Q: The target is a bacterial ASCH domain-containing protein: MTDIAERWWQALRRDRPDLALPEQYDLWYFGDSEDLARELLELVLAGTKTATAGLVWGADEAGTPKPGGYSLITDFDGTPRCVLQTMEVRVLPFDRVDAAFAHDEGEDDRSLASWREAHWSYFGRRCAELGREPTLDMPVFCERFRLVYPQPRG
The starting minibinder is: MSELARLVRRAVEEAFEEDPDMPFEETVAFVEEHLPDFYREYKHDQAFKRRAINRQVLRVRKEMRARASQ

This is the structural model for those sequences.
């Protein structure tokens, strides 16, 4: 991170005190490539994507999202784009993620089948970084969030 | 706080003791170099870097700068 994210955050807090944004925020982007980060961010800004999933194995309490916490989402190059607030977090085995969550994640055709195919591939790449094989019971955090800024379209 | 979170926080504090103005990406690299070897898998995990390390770096940087300006 450069000072760009912090200056952006403090400017937003100053310009929008009604949002009551705290000093602390998580700083990250969606996906693992420029194209995927851009695609997923557009879904969030459109109001289509209101959930995200991540693999718990590479993180403990330090990396797991916290209900009520705020995130500053950037594009792949670190430019701030939006603010999210985490509303709910569950940890489930991969094969227990359900169709309602897949729909809220808003990707592809929003079906559970498409979600499983895409996330098996995505989590497989993360497992490779950890030196592990993906399994159907691998623990997945299932985070629901709301778009705080900018206001959702539509 | 988990043991990993404490180790990351300690490494961030050490980074800022060496250079209070250390750039964010450089601070992340410093933390990775100072994690104990038994956390080796975390040193290469990009999701851990983006959320877990970034969370501590942002938190400690703000705390250290706030103390320095008093």
């Amino acid at each position: 991170m450069t000072d760009i994210a912090e200056r952006w955050w403090q400017a937003l807090r100053r310009d929008r005190p009604d949002l009551a944004l705290p000093e602390q925020y998580d700083l990250w982007y969606f996906g693992d490539s420029e194209d995927l980060a851009r695609e997923l961010l557009e879904l969030v800004l459109a109001g289509t994507k209101t959930a995200t999933a991540g693999l718990v194995w590479g993180a403990d309490e330090a990396g797991t999202p916290k209900p009520g916490g705020y995130s500053l989402i950037t594009d792949f190059d670190g430019t701030p784009r939006c603010v999210l607030q985490t509303m709910e977090v569950r940890v489930l085995p991969f094969d227990r993620v359900d169709a309602a969550f897949a729909h809220d994640e808003g990707e592809d055709d929003r079906s559970l089948a498409s979600w499983r195919e895409a996330h098996w591939s995505y989590f497989g790449r993360r497992c490779a970084e950890l030196g592990r094989e993906p399994t159907l019971d691998m623990p997945v955090f299932c985070e629901r969030f709301r778009l705080v800024y900018p206001q959702p379209r539509g | 706080m988990s043991e990993l979170a404490r180790l990351v926080r300690r490494a961030v504090e050490e980074a800022f003791e060496e250079d209070p103005d250390m750039p964010f990406e450089e601070t992340v690299a410093f933390v990775e170099e100072h994690l104990p070897d038994f956390y080796r898998e975390y040193k290469h995990d990009q999701a851990f870097k983006r959320r877990a390390i970034n969370r501590q770096v942002l938190r400690v940087r703000k705390e250290m700068r706030a103390r320095a300006s008093q």

A: All structures and outcomes here are predictions, and real binding may differ.

Q: Binder E25, in helix 2, hydrogen-bonds to the backbone of target M1, while A47, in helix 4, has no steady contact. Is E25L+A47W likely to strengthen binding?

A: No, it probably weakens it. No reliable pose emerges. Leucine cannot make that bond and tryptophan adds bulk, so either could be responsible.

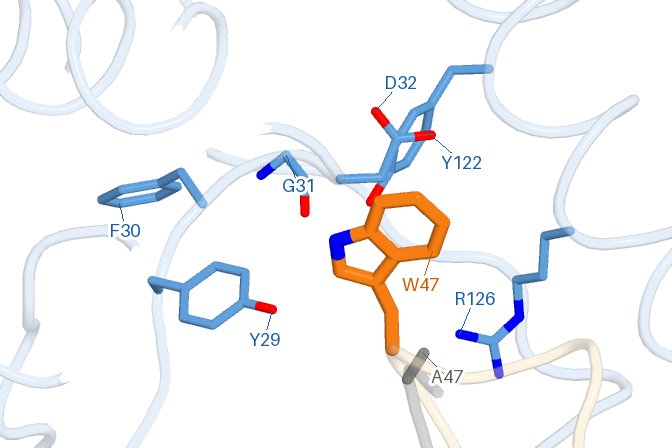
A47W overlaid on the reference pose near target Y29 and R126, with the old side chain gray, the new orange and target residues blue. These views use one predicted model apiece and draw its polar contacts as dashes; some don't hold up in repeat predictions, and the text doesn't count them.

Q: Binder R55, in helix 4, forms a salt bridge with target D26 and hydrogen-bonds to the loop backbone at E61, A62 and T64. Is R55H a tighter or looser binder than the reference, the best design so far?

A: Much looser, by prediction, with no dependable pose. Histidine is probably too short and too weakly charged to span those partners.

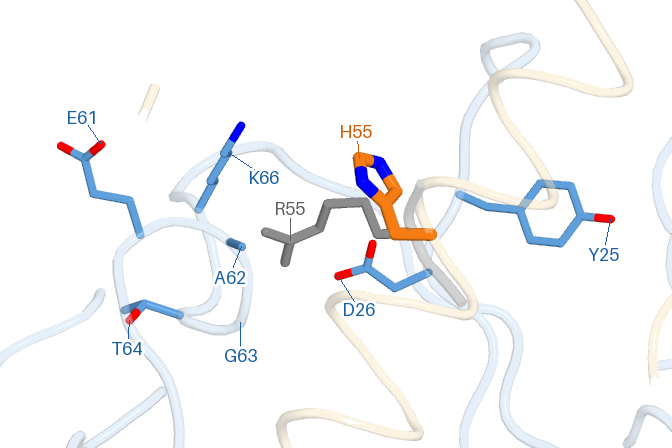
R55H overlaid near target D26, E61, A62 and T64.

Q: Nearby, binder R59 lies close to the like-charged target K66. Tell me whether R55I+R59V affects binding.

A: It seems to: predicted binding weakens sharply, and placement becomes uncertain. Any relief from repulsion is probably outweighed by losing R55's bonds.

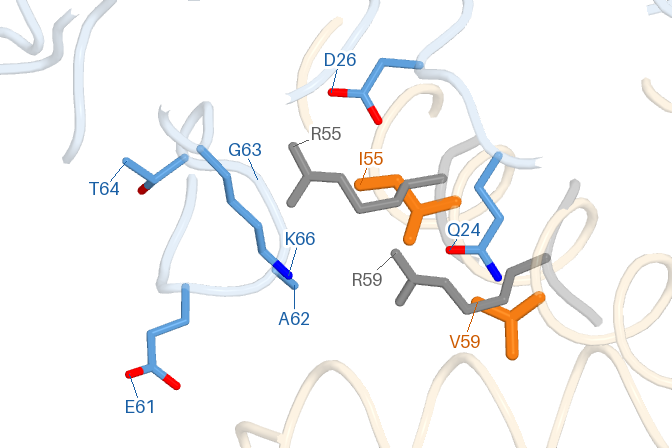
R55I+R59V overlaid near target D26 and K66.

Q: Does R55E, reversing the charge facing target D26, make the association less stable?

A: Yes, far less stable in the prediction, which finds no convincing pose. Glutamate would repel D26 and cannot donate hydrogen bonds to backbone carbonyls.

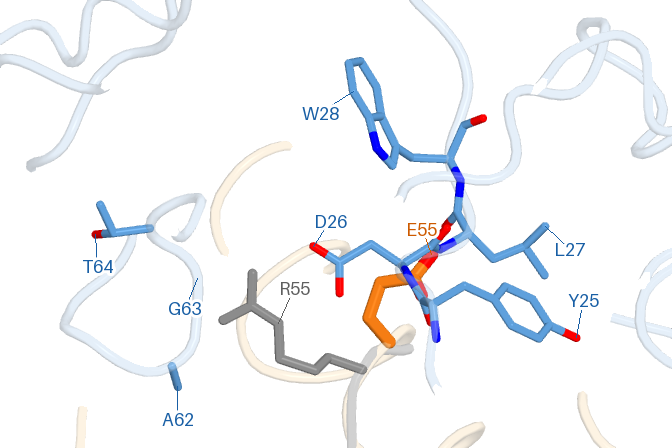
R55E overlaid near target D26, A62 and T64.

Q: Binder F48, in helix 4, grazes target G58. Does F48N+R55I bind less well than the reference?

A: Yes, it is expected to bind far less well, with no settled pose. Losing R55 could suffice, leaving F48N's effect unknown.

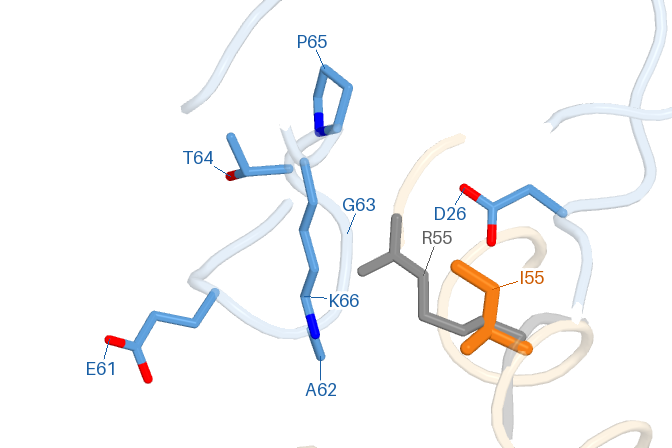
R55I overlaid near target D26 and E61 to K66.

Q: What is the net effect of E25D, shortening the side chain bonded to target M1?

A: No net effect is predicted. D25 only brushes target M1 and T2, while binder P23 now rests against T2. The original bond looks dispensable.

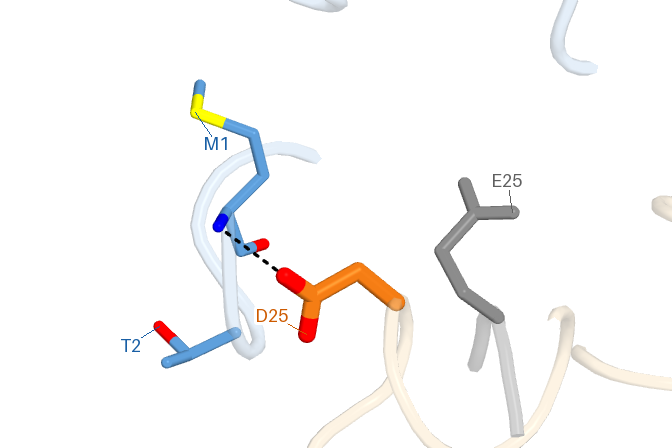
E25D beside target M1 and T2.

Q: Binder D45, in a loop, forms a salt bridge with target R126, and A52, in helix 4, sits against target A62. Is D45Y+A52Q likely to strengthen binding?

A: No, it probably weakens it greatly, and no clear pose remains. The lost charge pair or crowding at A62 could each explain that.

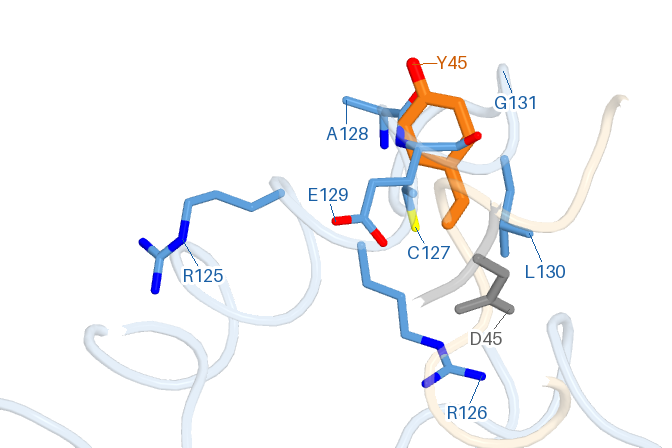
D45Y overlaid near target R126, E129 and L130.

Q: Binder Y42, in helix 3, scarcely reaches target G58 and A59. Is Y42M tighter or looser?

A: Much tighter, as modelled, and it becomes the reference. M42 packs against target R126, binder L4's backbone hydrogen-bonds to target D60, and binder P23 meets target T2, though binder E25 nears the like-charged target D3. Flexible methionine may let the whole binder settle better.

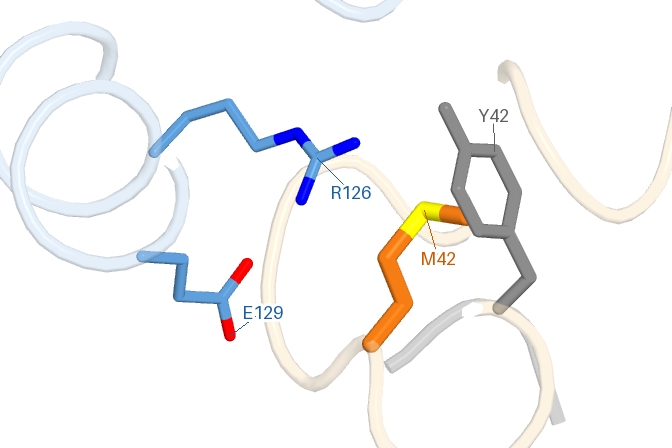
Y42M beside target R126 and E129, with the old binder overlaid on the new pose.

Q: Binder N54, in helix 4, touches target L27 and hydrogen-bonds to its backbone; R59 now has no steady partner. Tell me whether N54F+R59A affects binding.

A: It seems to: predicted binding improves, and both swaps are carried forward. F54 lies across target Y25, D26 and L27, while A59 makes no lasting contact. Binder H44 gains target L130, R50 gains W28, and R51 bonds to G63's backbone, while contacts with target T2 and D3 fade. The ring's broader coverage plausibly helps, but neither swap is tested alone.

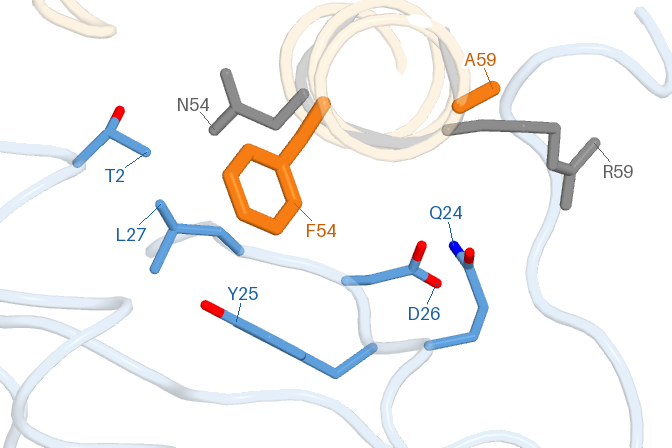
N54F+R59A, with target Y25, D26 and L27.

Q: Binder H44, in a loop, rests on the target helix at R126 and L130. Does H44Y make the association less stable?

A: Yes, much less stable, by prediction. Y44 shifts to target R125, R126 and E129. Binder R51 trades its bond to target G63 for a salt bridge with D26, binder F48 gains target F141, and binder L4 leaves target A62. This reseating may be the cost.

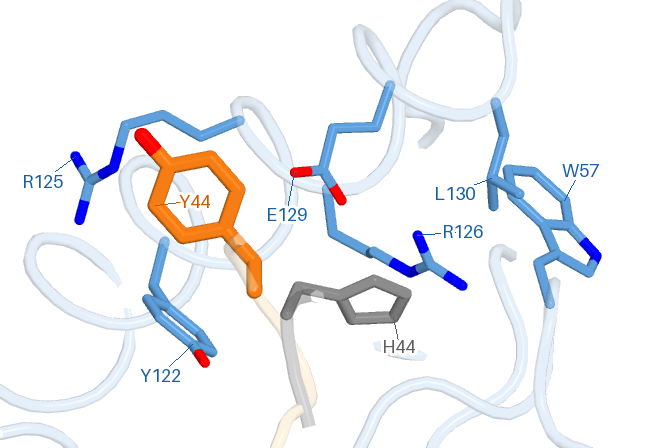
H44Y beside target R125, R126, E129 and L130.

Q: Binder R55 keeps its bonds and also packs against target G63 and K66. Does R55E bind less well than this reference?

A: Yes, far less well in the model, again without a reliable pose. The earlier gains apparently cannot offset reversing this charge.

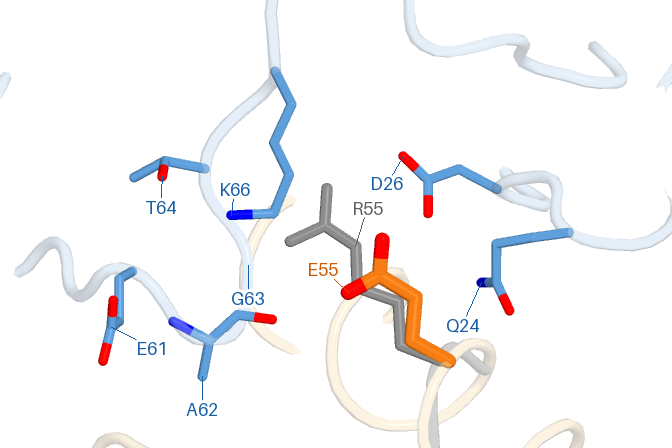
R55E overlaid near target D26, G63 and K66.

Q: Binder F54 covers target Y25, D26 and L27. What is the net effect of F54W?

A: None is expected, so phenylalanine stays. W54 keeps those contacts, reaches target D3 and hydrogen-bonds to Y25's backbone. Either ring seems sufficient.

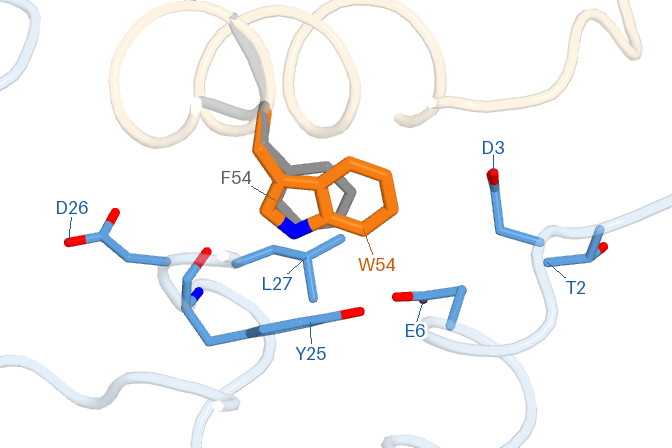
F54W beside target D3, Y25, D26 and L27.

Q: Binder F24, in helix 2, touches target L27. Binder R51, in helix 4, lies against target D26, W28, G63 and P65, bonding to G63's backbone. Is F24Y+R51N likely to strengthen binding?

A: No, it probably weakens it greatly, leaving the pose unresolved. Asparagine likely lacks the reach to link strand and loop, though tyrosine's hydroxyl may also hurt.

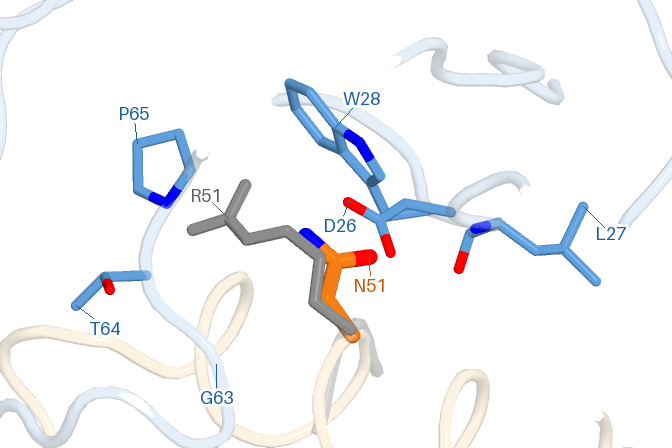
R51N overlaid near target D26, W28, G63 and P65.

Q: Binder Q46, in helix 4, leans on target Y29. Is Q46E+R51K, which also replaces the arginine bonded to G63, tighter or looser?

A: Far looser, as computed, with no trustworthy pose. Lysine keeps the charge but lacks arginine's flat, bond-rich tip, and glutamate may suit this acidic target poorly. Their effects cannot be separated.

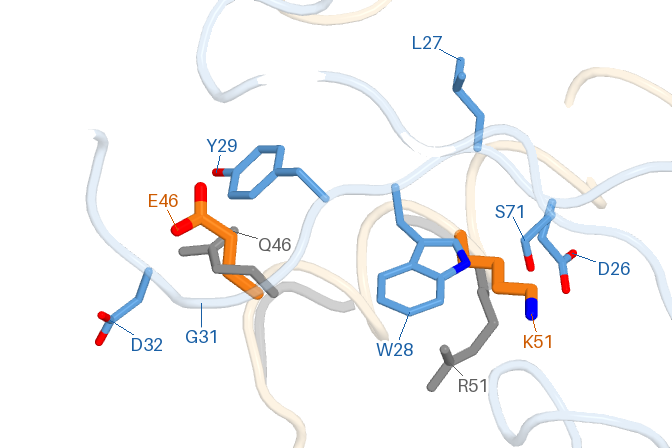
Q46E+R51K overlaid near target D26, W28 and Y29.

Q: Tell me whether H44W, at the contact with target R126 and L130, affects binding.

A: It doesn't appear to in the prediction. W44 only skims target G58 and R126, while binder K43 picks up R126 and E129, perhaps compensating. Size alone therefore cannot explain the tyrosine result.

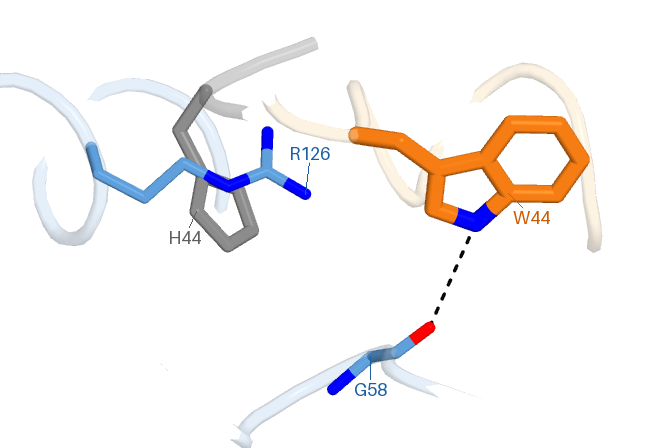
H44W beside target G58 and R126, with the old binder overlaid.

Q: Binder L58, in helix 4, contacts target Q24 and Y25. Does L58V make the association less stable?

A: No, predicted stability is about the same. V58 has no steady partner and binder H44 leaves target L130, but binder F24, K43 and H44 gain hydrogen bonds to target D3, E129 and D32, respectively. Leucine's packing seems replaceable.

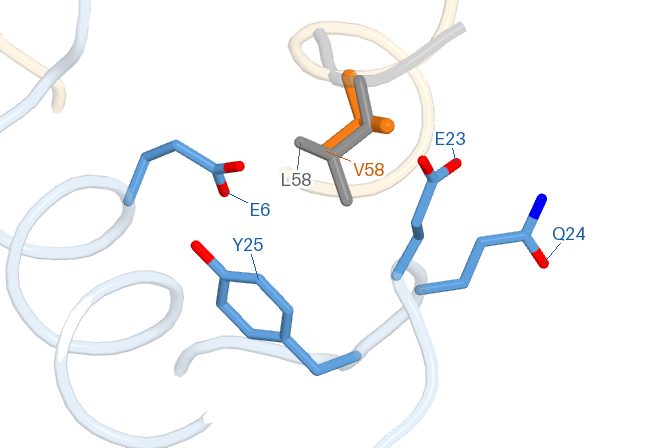
L58V near target Q24 and Y25.

Q: Does R55F, placing a ring between target D26 and the loop, bind less well?

A: Yes, it is expected to bind far less well, and finds no firm pose. Bulk apparently cannot replace arginine's charge and hydrogen bonds.

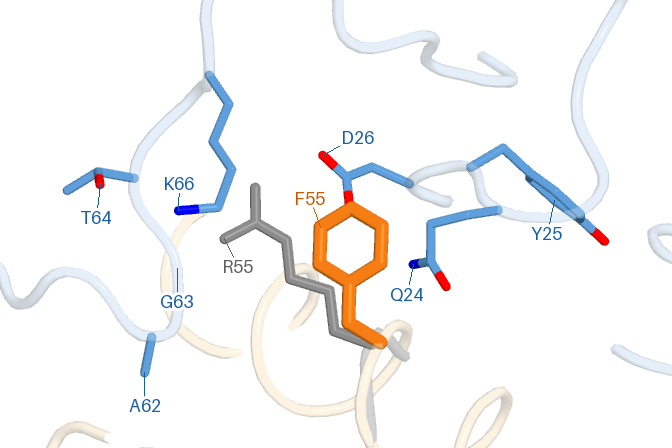
R55F overlaid near target D26, A62 and T64.

Q: Binder F24 and F54 both touch target L27. What is the net effect of F24H+F54E?

A: A large predicted loss, with the pose in doubt. Both swaps remove hydrophobic cover, and glutamate would sit near target D26; either may matter.

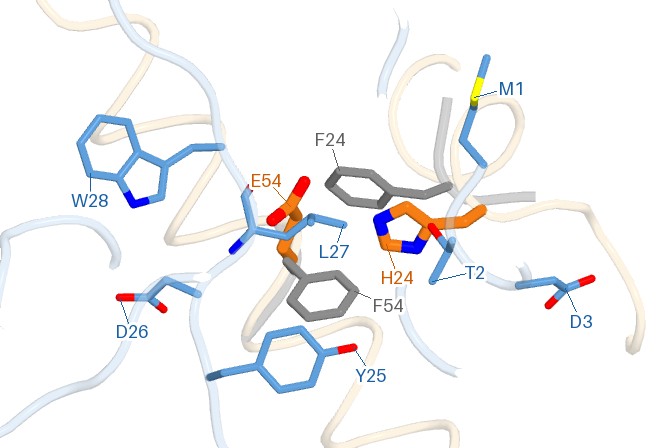
F24H+F54E overlaid near target Y25, D26 and L27.

Q: Binder R65, in helix 4, has no steady contact, unlike F24 on target L27. Is F24I+R65Q likely to strengthen binding?

A: No, it probably weakens it greatly. I24 moves to target D3 and E6, and Q65 stays unengaged. Binder H44 and A47 lose target L130 and W28, while binder R51 exchanges its G63 bond for target D26 and S71. Losing the ring may shift the binder, though R65Q could contribute.

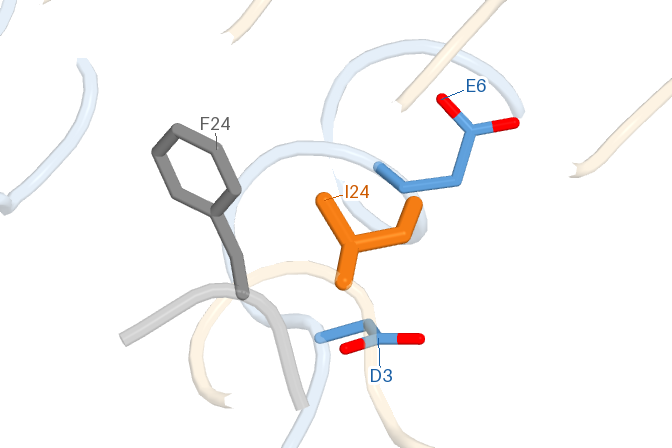
F24I beside target D3 and E6, with the old binder overlaid.

Q: Which design comes out best?

A: The one carrying Y42M+N54F+R59A, predicted to bind far better than the start: MSELARLVRRAVEEAFEEDPDMPFEETVAFVEEHLPDFYREMKHDQAFKRRAIFRQVLAVRKEMRARASQ

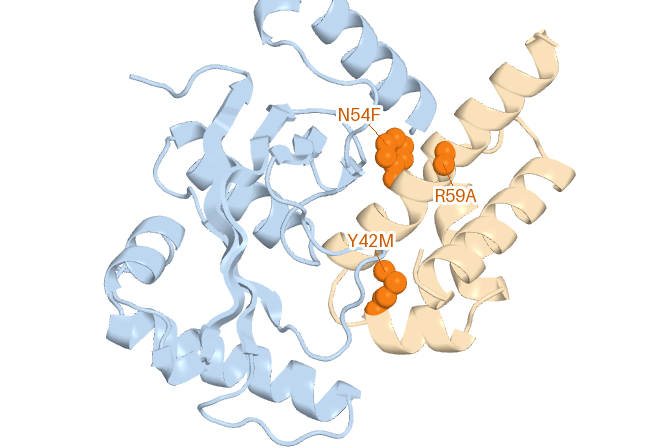
The final complex, with the target pale blue, the binder pale orange and the changed side chains as orange spheres.

Q: What does this target want from a binder?

A: The predictions favor a helix lying along target Y25 to Y29 and the D60 to K66 loop. Above all, they favor arginine at binder position 55, pairing with target D26 and bonding to the loop backbone; every replacement fares far worse. An aromatic ring at 54 suits target Y25 to L27. Binder R51 and F24 look worth keeping, as do D45 and the small A52, although these are changed only in pairs. Methionine is strongly favored over tyrosine at 42, though its contact with target R126 is not evident in the final pose.

Binder positions 25 and 58 tolerate modest shortening, and 44 accepts histidine or tryptophan. The predictions argue against tyrosine at 44, acidic side chains facing target D26, and trading R55's polar bonds for hydrophobic bulk.